Minibinder design against yeast RUB1

The target was the NEDD8-like protein RUB1 from Saccharomyces cerevisiae.

Target sequence: MIVKVKTLTGKEISVELKESDLVYHIKELLEEKEGIPPSQQRLIFQGKQIDDKLTVTDAHLVEGMQLHLVLTLRGG

Starting binder: GPFELTLEENAEQAKVVLRDILEEGIKTGNVEEAAKNGKDVVDLMVDEVKKAGYSQYKEFRDELYDFMLNEAKEQGEQELYDYIVEARKQ

The two are predicted to dock like this:
């Protein structure tokens, strides 16, 4: 299935997933495409952060869903 | 890391997400849900700001709500504006 990830620059990145993939795998694919380490990525759907340890199925991801990629805040 | 944001950059990335949420709600006519989703983003980001050790989290929250209210006003979306006002009180 294809999920769309929108970056803070407005770029929309399509990622192909299997139902058994972990959400964390999205971050690995985004690292491959954008160079951002997974530890500095947060994935948001409709105001909710998605848990990395869920599978695609358990996170209720569906074909054509749009996620937002946000970057981590440095410590104050 | 080179991908860690300053507080100011974090506010700007939050605004990108918020603009998308509000625009989608306007386009689909789901303005109450858009205000709720916007509140959820604000709450998520404010919590991060607090946990990162910044004392400026109230100003950060106000900046994001002011942004959403201004977006609704500029779009002429009074219902969305009113829902954002109500969400802010919670």
């Amino acid at each position: 299935m294809i999920v769309k990830v929108k970056t803070l620059t407005g770029k929309e990145i399509s990622v192909e997933l299997k139902e058994s993939d972990l959400v964390y795998h999205i971050k690995e694919l985004l690292e491959e495409k954008e160079g951002i380490p997974p530890s500095q990525q947060r994935l948001i759907f409709q105001g909710k952060q998605i848990d990395d340890k869920l599978t695609v199925t358990d996170a209720h991801l569906v074909e054509g869903m749009q996620l937002h990629l946000v970057l981590t805040l440095r410590g104050g | 890391g080179p991908f860690e944001l300053t507080l100011e950059e974090n506010a700007e990335q939050a605004k990108v997400v918020l603009r998308d949420i509000l625009e989608e709600g306007i386009k689909t006519g789901n303005v109450e849900e858009a205000a709720k989703n916007g509140k959820d983003v604000v709450d998520l980001m404010v919590d991060e700001v607090k946990k990162a050790g910044y004392s400026q989290y109230k100003e950060f929250r106000d900046e994001l709500y002011d942004f959403m209210l201004n977006e609704a006003k500029e779009q002429g979306e009074q219902e969305l504006y009113d829902y954002i006002v109500e969400a802010r009180k919670q």

Every structure and binding outcome here was computed, and none was measured.

1. The first trial combined the binder mutations p.Phe3Tyr and p.Tyr57Glu. Loop residue Phe3 had rested against target Gly35, Ile36, Pro37, Gln40 and Leu71, while Tyr57 in helix 3 had no lasting contact. The pair likely made the binder neither tighter nor looser, so the starting design remained the parent. Tyr3 hydrogen-bonded to the target's Gly35 backbone but lost Leu71 and a backbone bond to Gln40, perhaps an even trade.

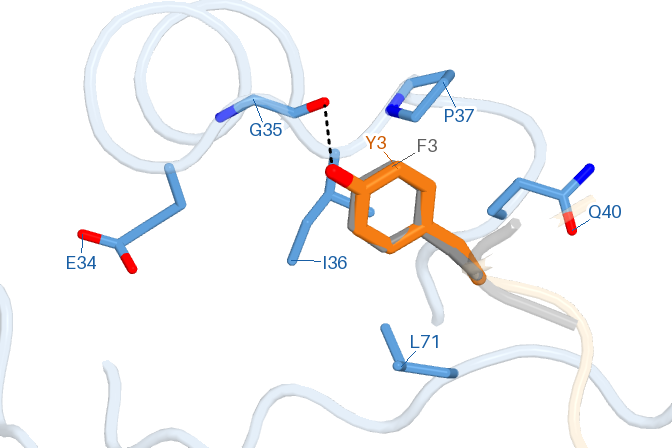
The p.Phe3Tyr site, with the old side chain gray, the new one orange, and target residues including Gly35, Pro37 and Gln40 blue. Each close-up shows one of several predicted models, with close polar atoms joined by dashes; only those that persist from model to model count as bonds in the text.

2. Next, p.Phe3Tyr was paired with p.Asn37Gln in helix 2, where Asn37 had touched target Gln46. With both, the binder was predicted to grip slightly better, and it became the parent. Tyr3 again bonded to target Gly35, this time keeping Leu71, and Gln37 still met target Gln46. Comparison with trial 1 hinted that the longer amide helped, though position 57 also differed.

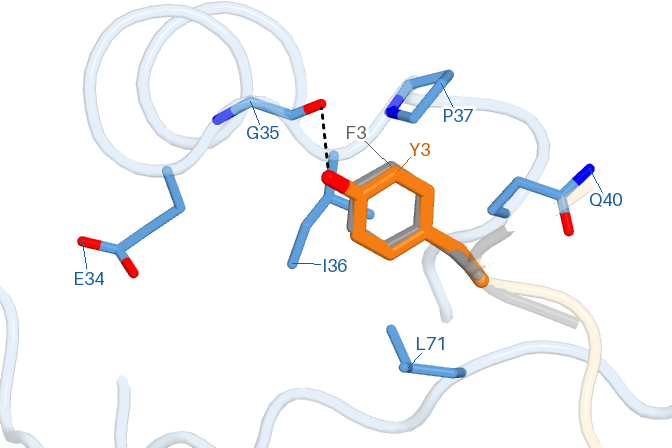
Binder p.Phe3Tyr beside target Gly35, Ile36 and Leu71.

3. This trial made p.Tyr3Asn, p.Leu5Tyr and p.Gln37Thr. Tyr3 had covered the target's Gly35 loop, Gln37 had met its Gln46, and loop residue Leu5 had touched its Leu71 while pairing backbones with Thr72 and Arg74. Predicted affinity fell sharply. Asn3 retained only target Ile36, Thr37 kept its contact, and Tyr5 added target Leu8. Lost packing or crowding at position 5 could have been responsible, but neither was isolated.

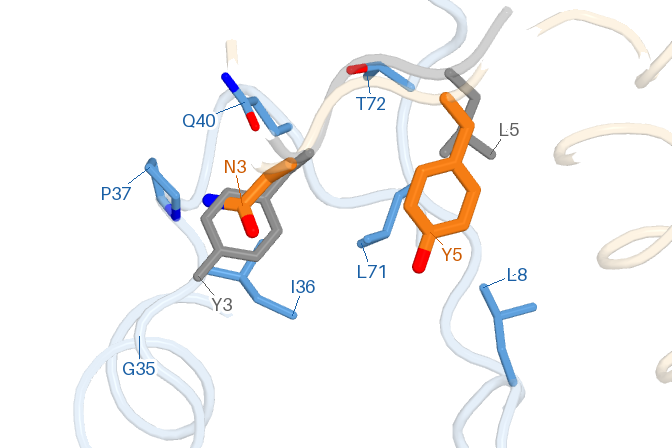
Binder p.Tyr3Asn and p.Leu5Tyr near target Leu8, Ile36 and Leu71.

4. The mutations p.Thr6Lys and p.Ala52Trp flanked the target's tail. Loop residue Thr6 had grazed target Leu73 and Arg74; Ala52 in helix 2 had touched Leu73 and shared a backbone hydrogen bond with target Gly76. Together they likely made the binder far looser than the parent. The pose shifted, the Gly76 bond vanished, and Lys6 sat near Arg74. Both charge repulsion and tryptophan's bulk were plausible causes.

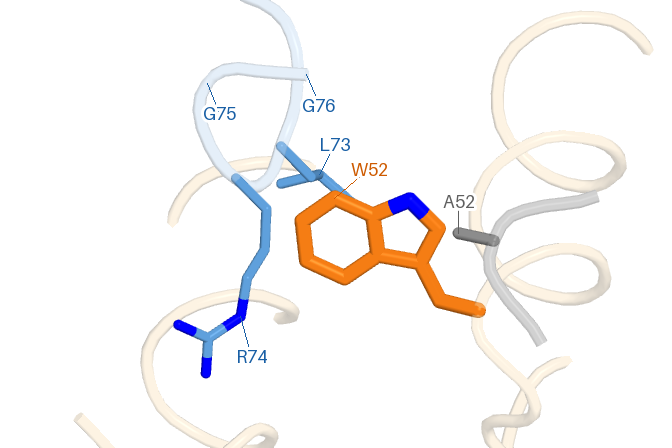
Binder p.Ala52Trp beside target residues Leu73 to Gly76.

5. On its own, p.Val49Ile added one carbon to a helix 2 residue lying against target Leu73. The modelled grip was far worse. Ile49 still touched Leu73, but binder Tyr3, Glu4 and Gln13 lost packing against target Gly35, Gln40 and Leu71, respectively. Isoleucine's particular shape may have disturbed the fit, although local contacts did not explain so large a loss.

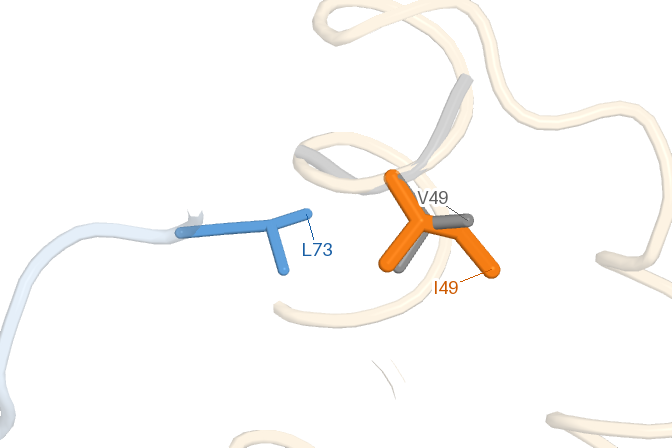
Binder p.Val49Ile next to target Leu73.

6. In helix 1, p.Asn10Phe replaced an amide that had also touched target Leu73. Predicted affinity improved, and this design became the parent. Phe10 kept that contact and binder Tyr54 gained packing against target Arg74, while helix 2 lost some against target Ile44 and Arg42. Removing a polar amide from beside a leucine may have mattered as much as adding a ring.

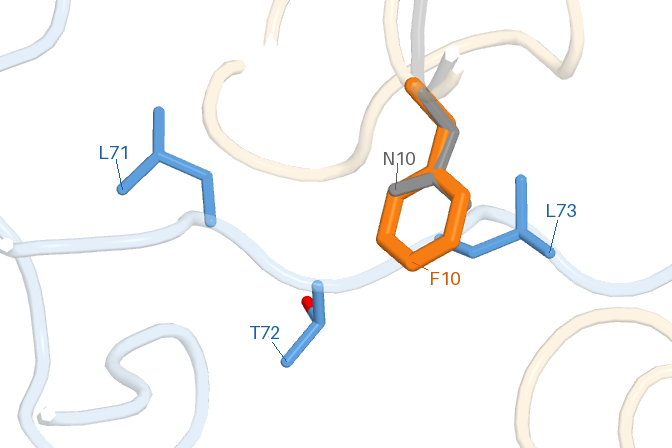
Binder p.Asn10Phe with target Leu71, Thr72 and Leu73.

7. The mutation p.Tyr3Lys removed the ring that had lain across target Gly35, Ile36, Pro37 and Gln40. It likely left the binder neither tighter nor looser, and was not kept. Lys3 only brushed Gln40, but binder Pro2 took up Ile36 and Pro37, suggesting that this end of the chain could rearrange to compensate.

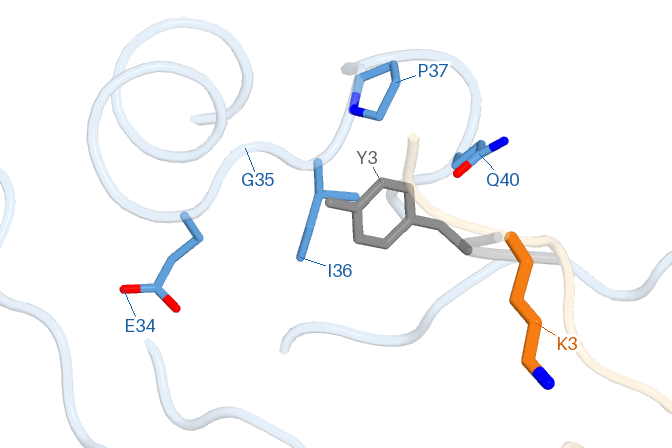
Binder p.Tyr3Lys near target Ile36, Pro37 and Gln40.

8. This trial combined p.Gln37Asn, p.Asp40Asn and p.Glu77Asp. In helix 2, Gln37 had touched target Gln46, and Asp40 had met target Gly47 and formed a salt bridge with Lys48; loop residue Glu77 had no stable contact. The binder was predicted to grip worse. Asn40 hydrogen-bonded to the Gln46 backbone but, being neutral, lost the salt bridge. That loss and the reversion at position 37 may both have contributed.

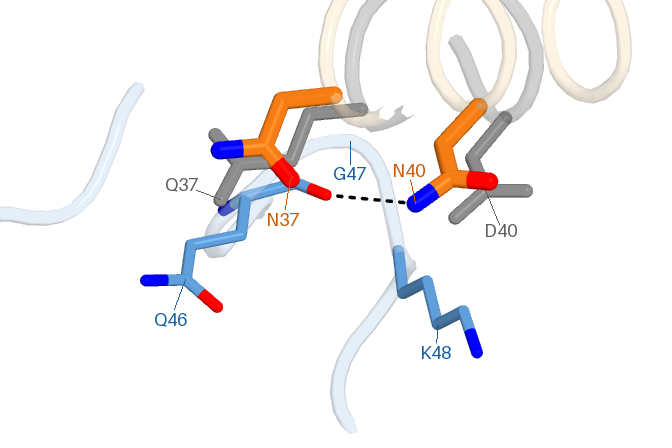
Binder p.Asp40Asn and p.Gln37Asn facing target Gln46, Gly47 and Lys48.

9. Next came p.Glu24Asp, p.Val41Phe and p.Leu44Phe. Glu24 in helix 1 had no lasting contact, while in helix 2 Val41 had touched only target Gly47, and Leu44 only target Gln49. Computed affinity improved, and all three mutations entered the parent. Both rings reached target Ile44. Phe41 also gained target Val70 and a backbone hydrogen bond with Gly47, and Phe44 added target Arg42. Fuller coverage of this hydrophobic sheet face was the likely reason.

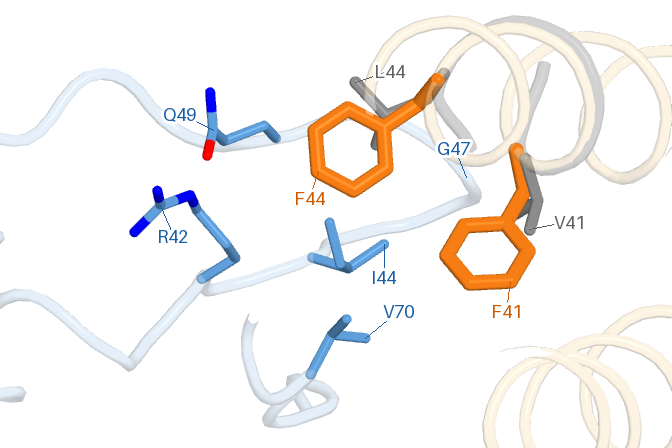
Binder p.Val41Phe and p.Leu44Phe with target Arg42, Ile44 and Val70.

10. The single mutation p.Phe44Val shrank the side chain spanning target Arg42, Ile44 and Gln49. It likely made the binder looser than the parent. Val44 merely skimmed target Gly47 and Gln49, suggesting that the ring's reach across the sheet had been useful in its own right.

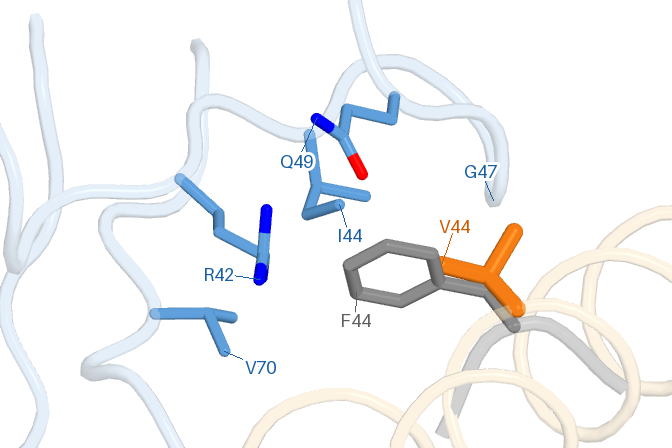
Binder p.Phe44Val opposite target Arg42, Ile44 and Gln49.

11. At the binder's N-terminus, p.Gly1Leu and p.Pro2Gln replaced two residues that had scarcely reached target Gln40. The predicted grip was about the same, and the parent stood. Both new residues made only glancing contacts, probably burying too little surface to matter. Binder Tyr3 lost packing against target Pro37 and Gln40 at no evident cost.

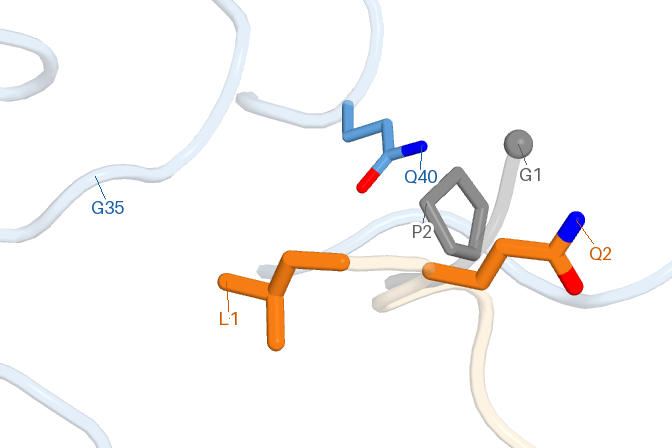
Binder p.Gly1Leu and p.Pro2Gln near target Gly35 and Gln40, with the old binder laid onto the new pose.

12. This trial joined p.Glu4Tyr with p.Asp20Ser. Loop residue Glu4 had leaned on target Arg74, and Asp20 in helix 1 had formed a salt bridge with target Lys6 and a hydrogen bond with His68. Expected affinity was reduced. Tyr4 added target Gln40 and Thr72, while Ser20 kept only the His68 bond. Removing two acids from beside basic residues may have outweighed the extra packing.

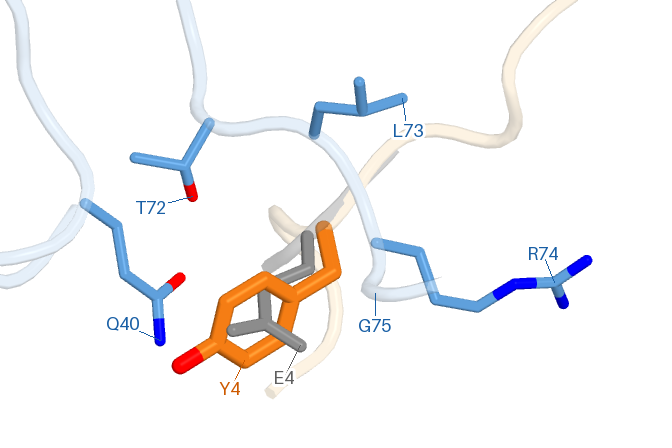
Binder p.Glu4Tyr among target Gln40, Thr72 and Arg74.

13. The mutations p.Phe10Gly and p.Val49Leu changed two neighbours of target Leu73; Phe10 had also touched target Thr72. They likely made the binder neither tighter nor looser, and were not carried forward. Gly10 hardly reached Leu73, but Leu49 held it and binder Glu4 joined in. Either the ring was dispensable or these contacts compensated. Unlike isoleucine, leucine was tolerated at position 49, at least in this setting.

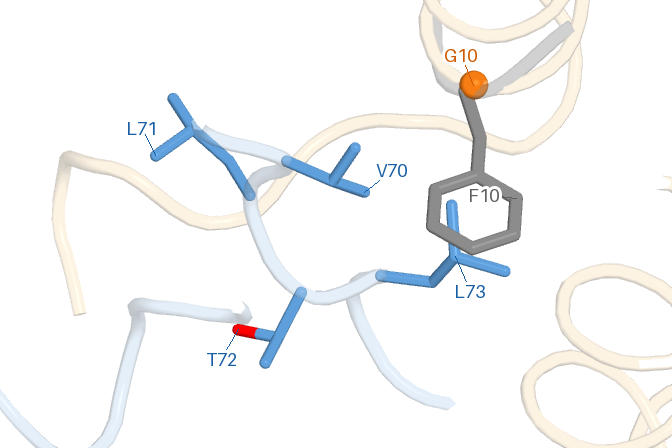
Binder p.Phe10Gly alongside target residues Val70 to Leu73.

14. Together, p.Phe10Ala and p.Phe41Leu replaced one ring touching target Thr72 and Leu73 and another touching target Ile44, Gly47 and Val70. The binder was modelled as gripping worse. Ala10 kept only Leu73, and Leu41 only Gly47. Since position 10 had tolerated glycine, lost sheet coverage at position 41 seemed the likelier cause, though it was not isolated.

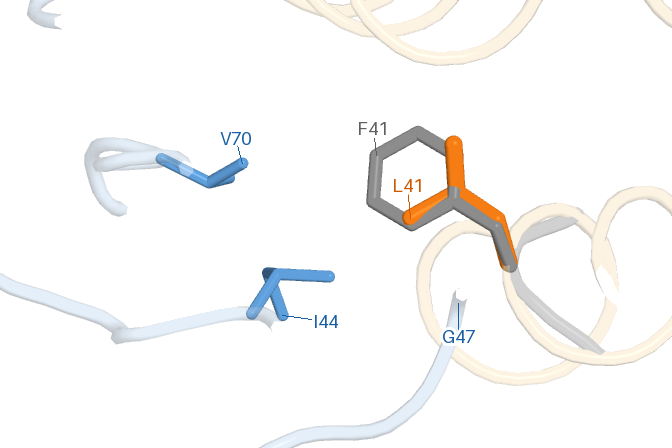
Binder p.Phe41Leu facing target Ile44, Gly47 and Val70.

15. With p.Leu5Phe, a ring replaced the leucine that had touched target Leu71 and paired backbones with Thr72 and Arg74. Predicted affinity was greatly reduced. Phe5 still met Leu71, but both backbone pairings disappeared. A ring may have fitted poorly here, although Tyr5 had kept those bonds in trial 3, so their loss could not explain both results.

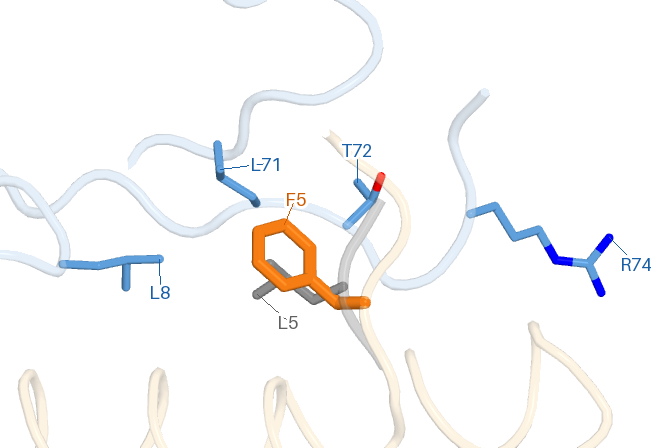
Binder p.Leu5Phe near target Leu71, Thr72 and Arg74.

16. The mutation p.Phe41Tyr added a hydroxyl to the ring covering target Ile44, Gly47 and Val70. It likely made the binder looser. Tyr41 kept Ile44 and Gly47, but both it and binder Met45 lost Val70. The polar group probably suited this hydrophobic spot poorly, and a restored salt bridge from binder Asp40 to target Lys48 did not make up the difference.

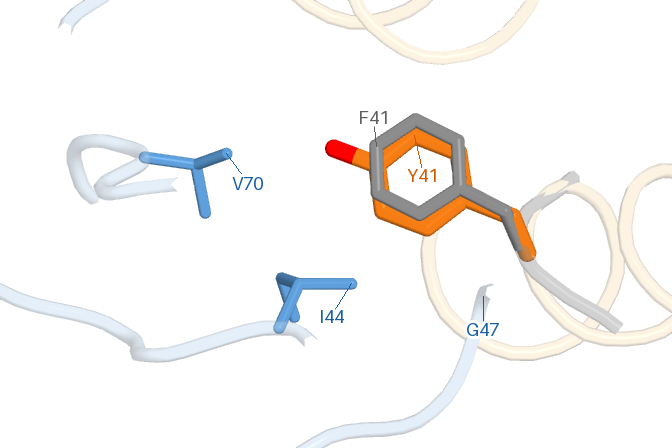
Binder p.Phe41Tyr with target Ile44, Gly47 and Val70.

17. This trial made p.Glu4Ser, p.Phe10Met and p.Gln13Ala. Glu4 and Phe10 had touched the target's tail, while Gln13 in helix 1 had lain against target Leu8 and Val70 and hydrogen-bonded to the Leu71 backbone. The predicted grip was far worse. Ser4 kept target Arg74 and Met10 touched target Val70 and Leu73, but Ala13 retained only Leu8. Binder Ala52 also lost its bond to target Gly76. The missing hydrogen bonds plausibly contributed, though no single mutation could be blamed.

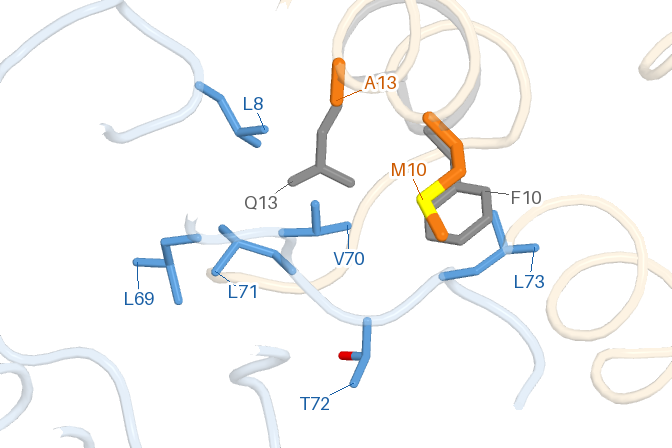
Binder p.Phe10Met and p.Gln13Ala near target Leu8, Val70, Leu71 and Leu73.

18. The pair p.Gln13Met and p.Asp20Gln altered the residues bonded to the target's Leu71 backbone and to its Lys6 and His68. Computed affinity was reduced. Met13 nestled against target Leu8, Val70 and Leu71 without the hydrogen bond, and Gln20 kept the His68 bond without the Lys6 salt bridge. Packing apparently could not replace one or both polar links.

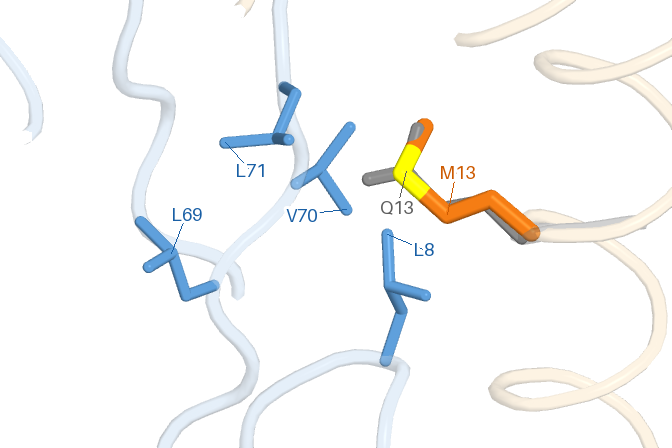
Binder p.Gln13Met beside target Leu8, Val70 and Leu71.

19. The mutation p.Phe10Tyr added a hydroxyl to the ring resting on target Thr72 and Leu73. It likely made the binder neither tighter nor looser, and the parent was retained. Tyr10 kept both contacts, suggesting that a hydroxyl was more easily accommodated here than at position 41.

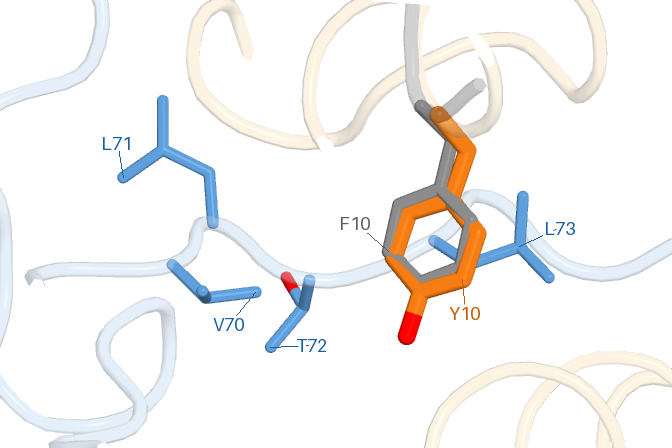
Binder p.Phe10Tyr next to target Thr72 and Leu73.

The best design came from trial 9 and carried p.Phe3Tyr, p.Asn10Phe, p.Glu24Asp, p.Asn37Gln, p.Val41Phe and p.Leu44Phe. It was predicted to bind far better than the starting design, with a confidently modelled interface.

Final binder: GPYELTLEEFAEQAKVVLRDILEDGIKTGNVEEAAKQGKDFVDFMVDEVKKAGYSQYKEFRDELYDFMLNEAKEQGEQELYDYIVEARKQ

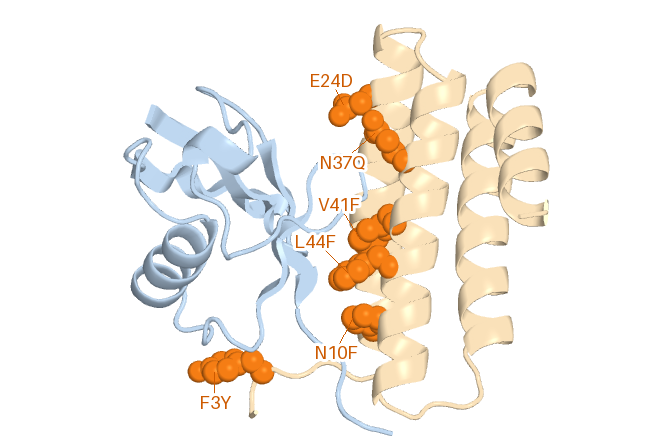
The whole final complex, with the target pale blue, the binder pale orange, and side chains that differ from the start as orange spheres.

Overall, the predictions favored covering the target's hydrophobic sheet face around Ile44 and Val70 while holding its tail. On the sheet, phenylalanine did best at binder positions 41 and 44. Along the tail, the favored arrangement had binder Leu5 and the small Ala52 making backbone hydrogen bonds, with Val49, Tyr54 and Phe10 or Tyr10 surrounding target Leu73. The predictions also favored keeping binder Gln13 for the target's Leu71 backbone, Asp20 for its Lys6 and His68, and Gln37 and Asp40 near its Gln46 and Lys48, although these were only changed in combinations. Binder positions 1 to 3 were comparatively permissive.

The single changes to avoid, as modelled, were phenylalanine at binder position 5, tyrosine at 41, valine at 44 and isoleucine at 49. Combined mutations also argued against bulk at position 52, a positive charge beside target Arg74, and removing the acids that faced the target's lysines.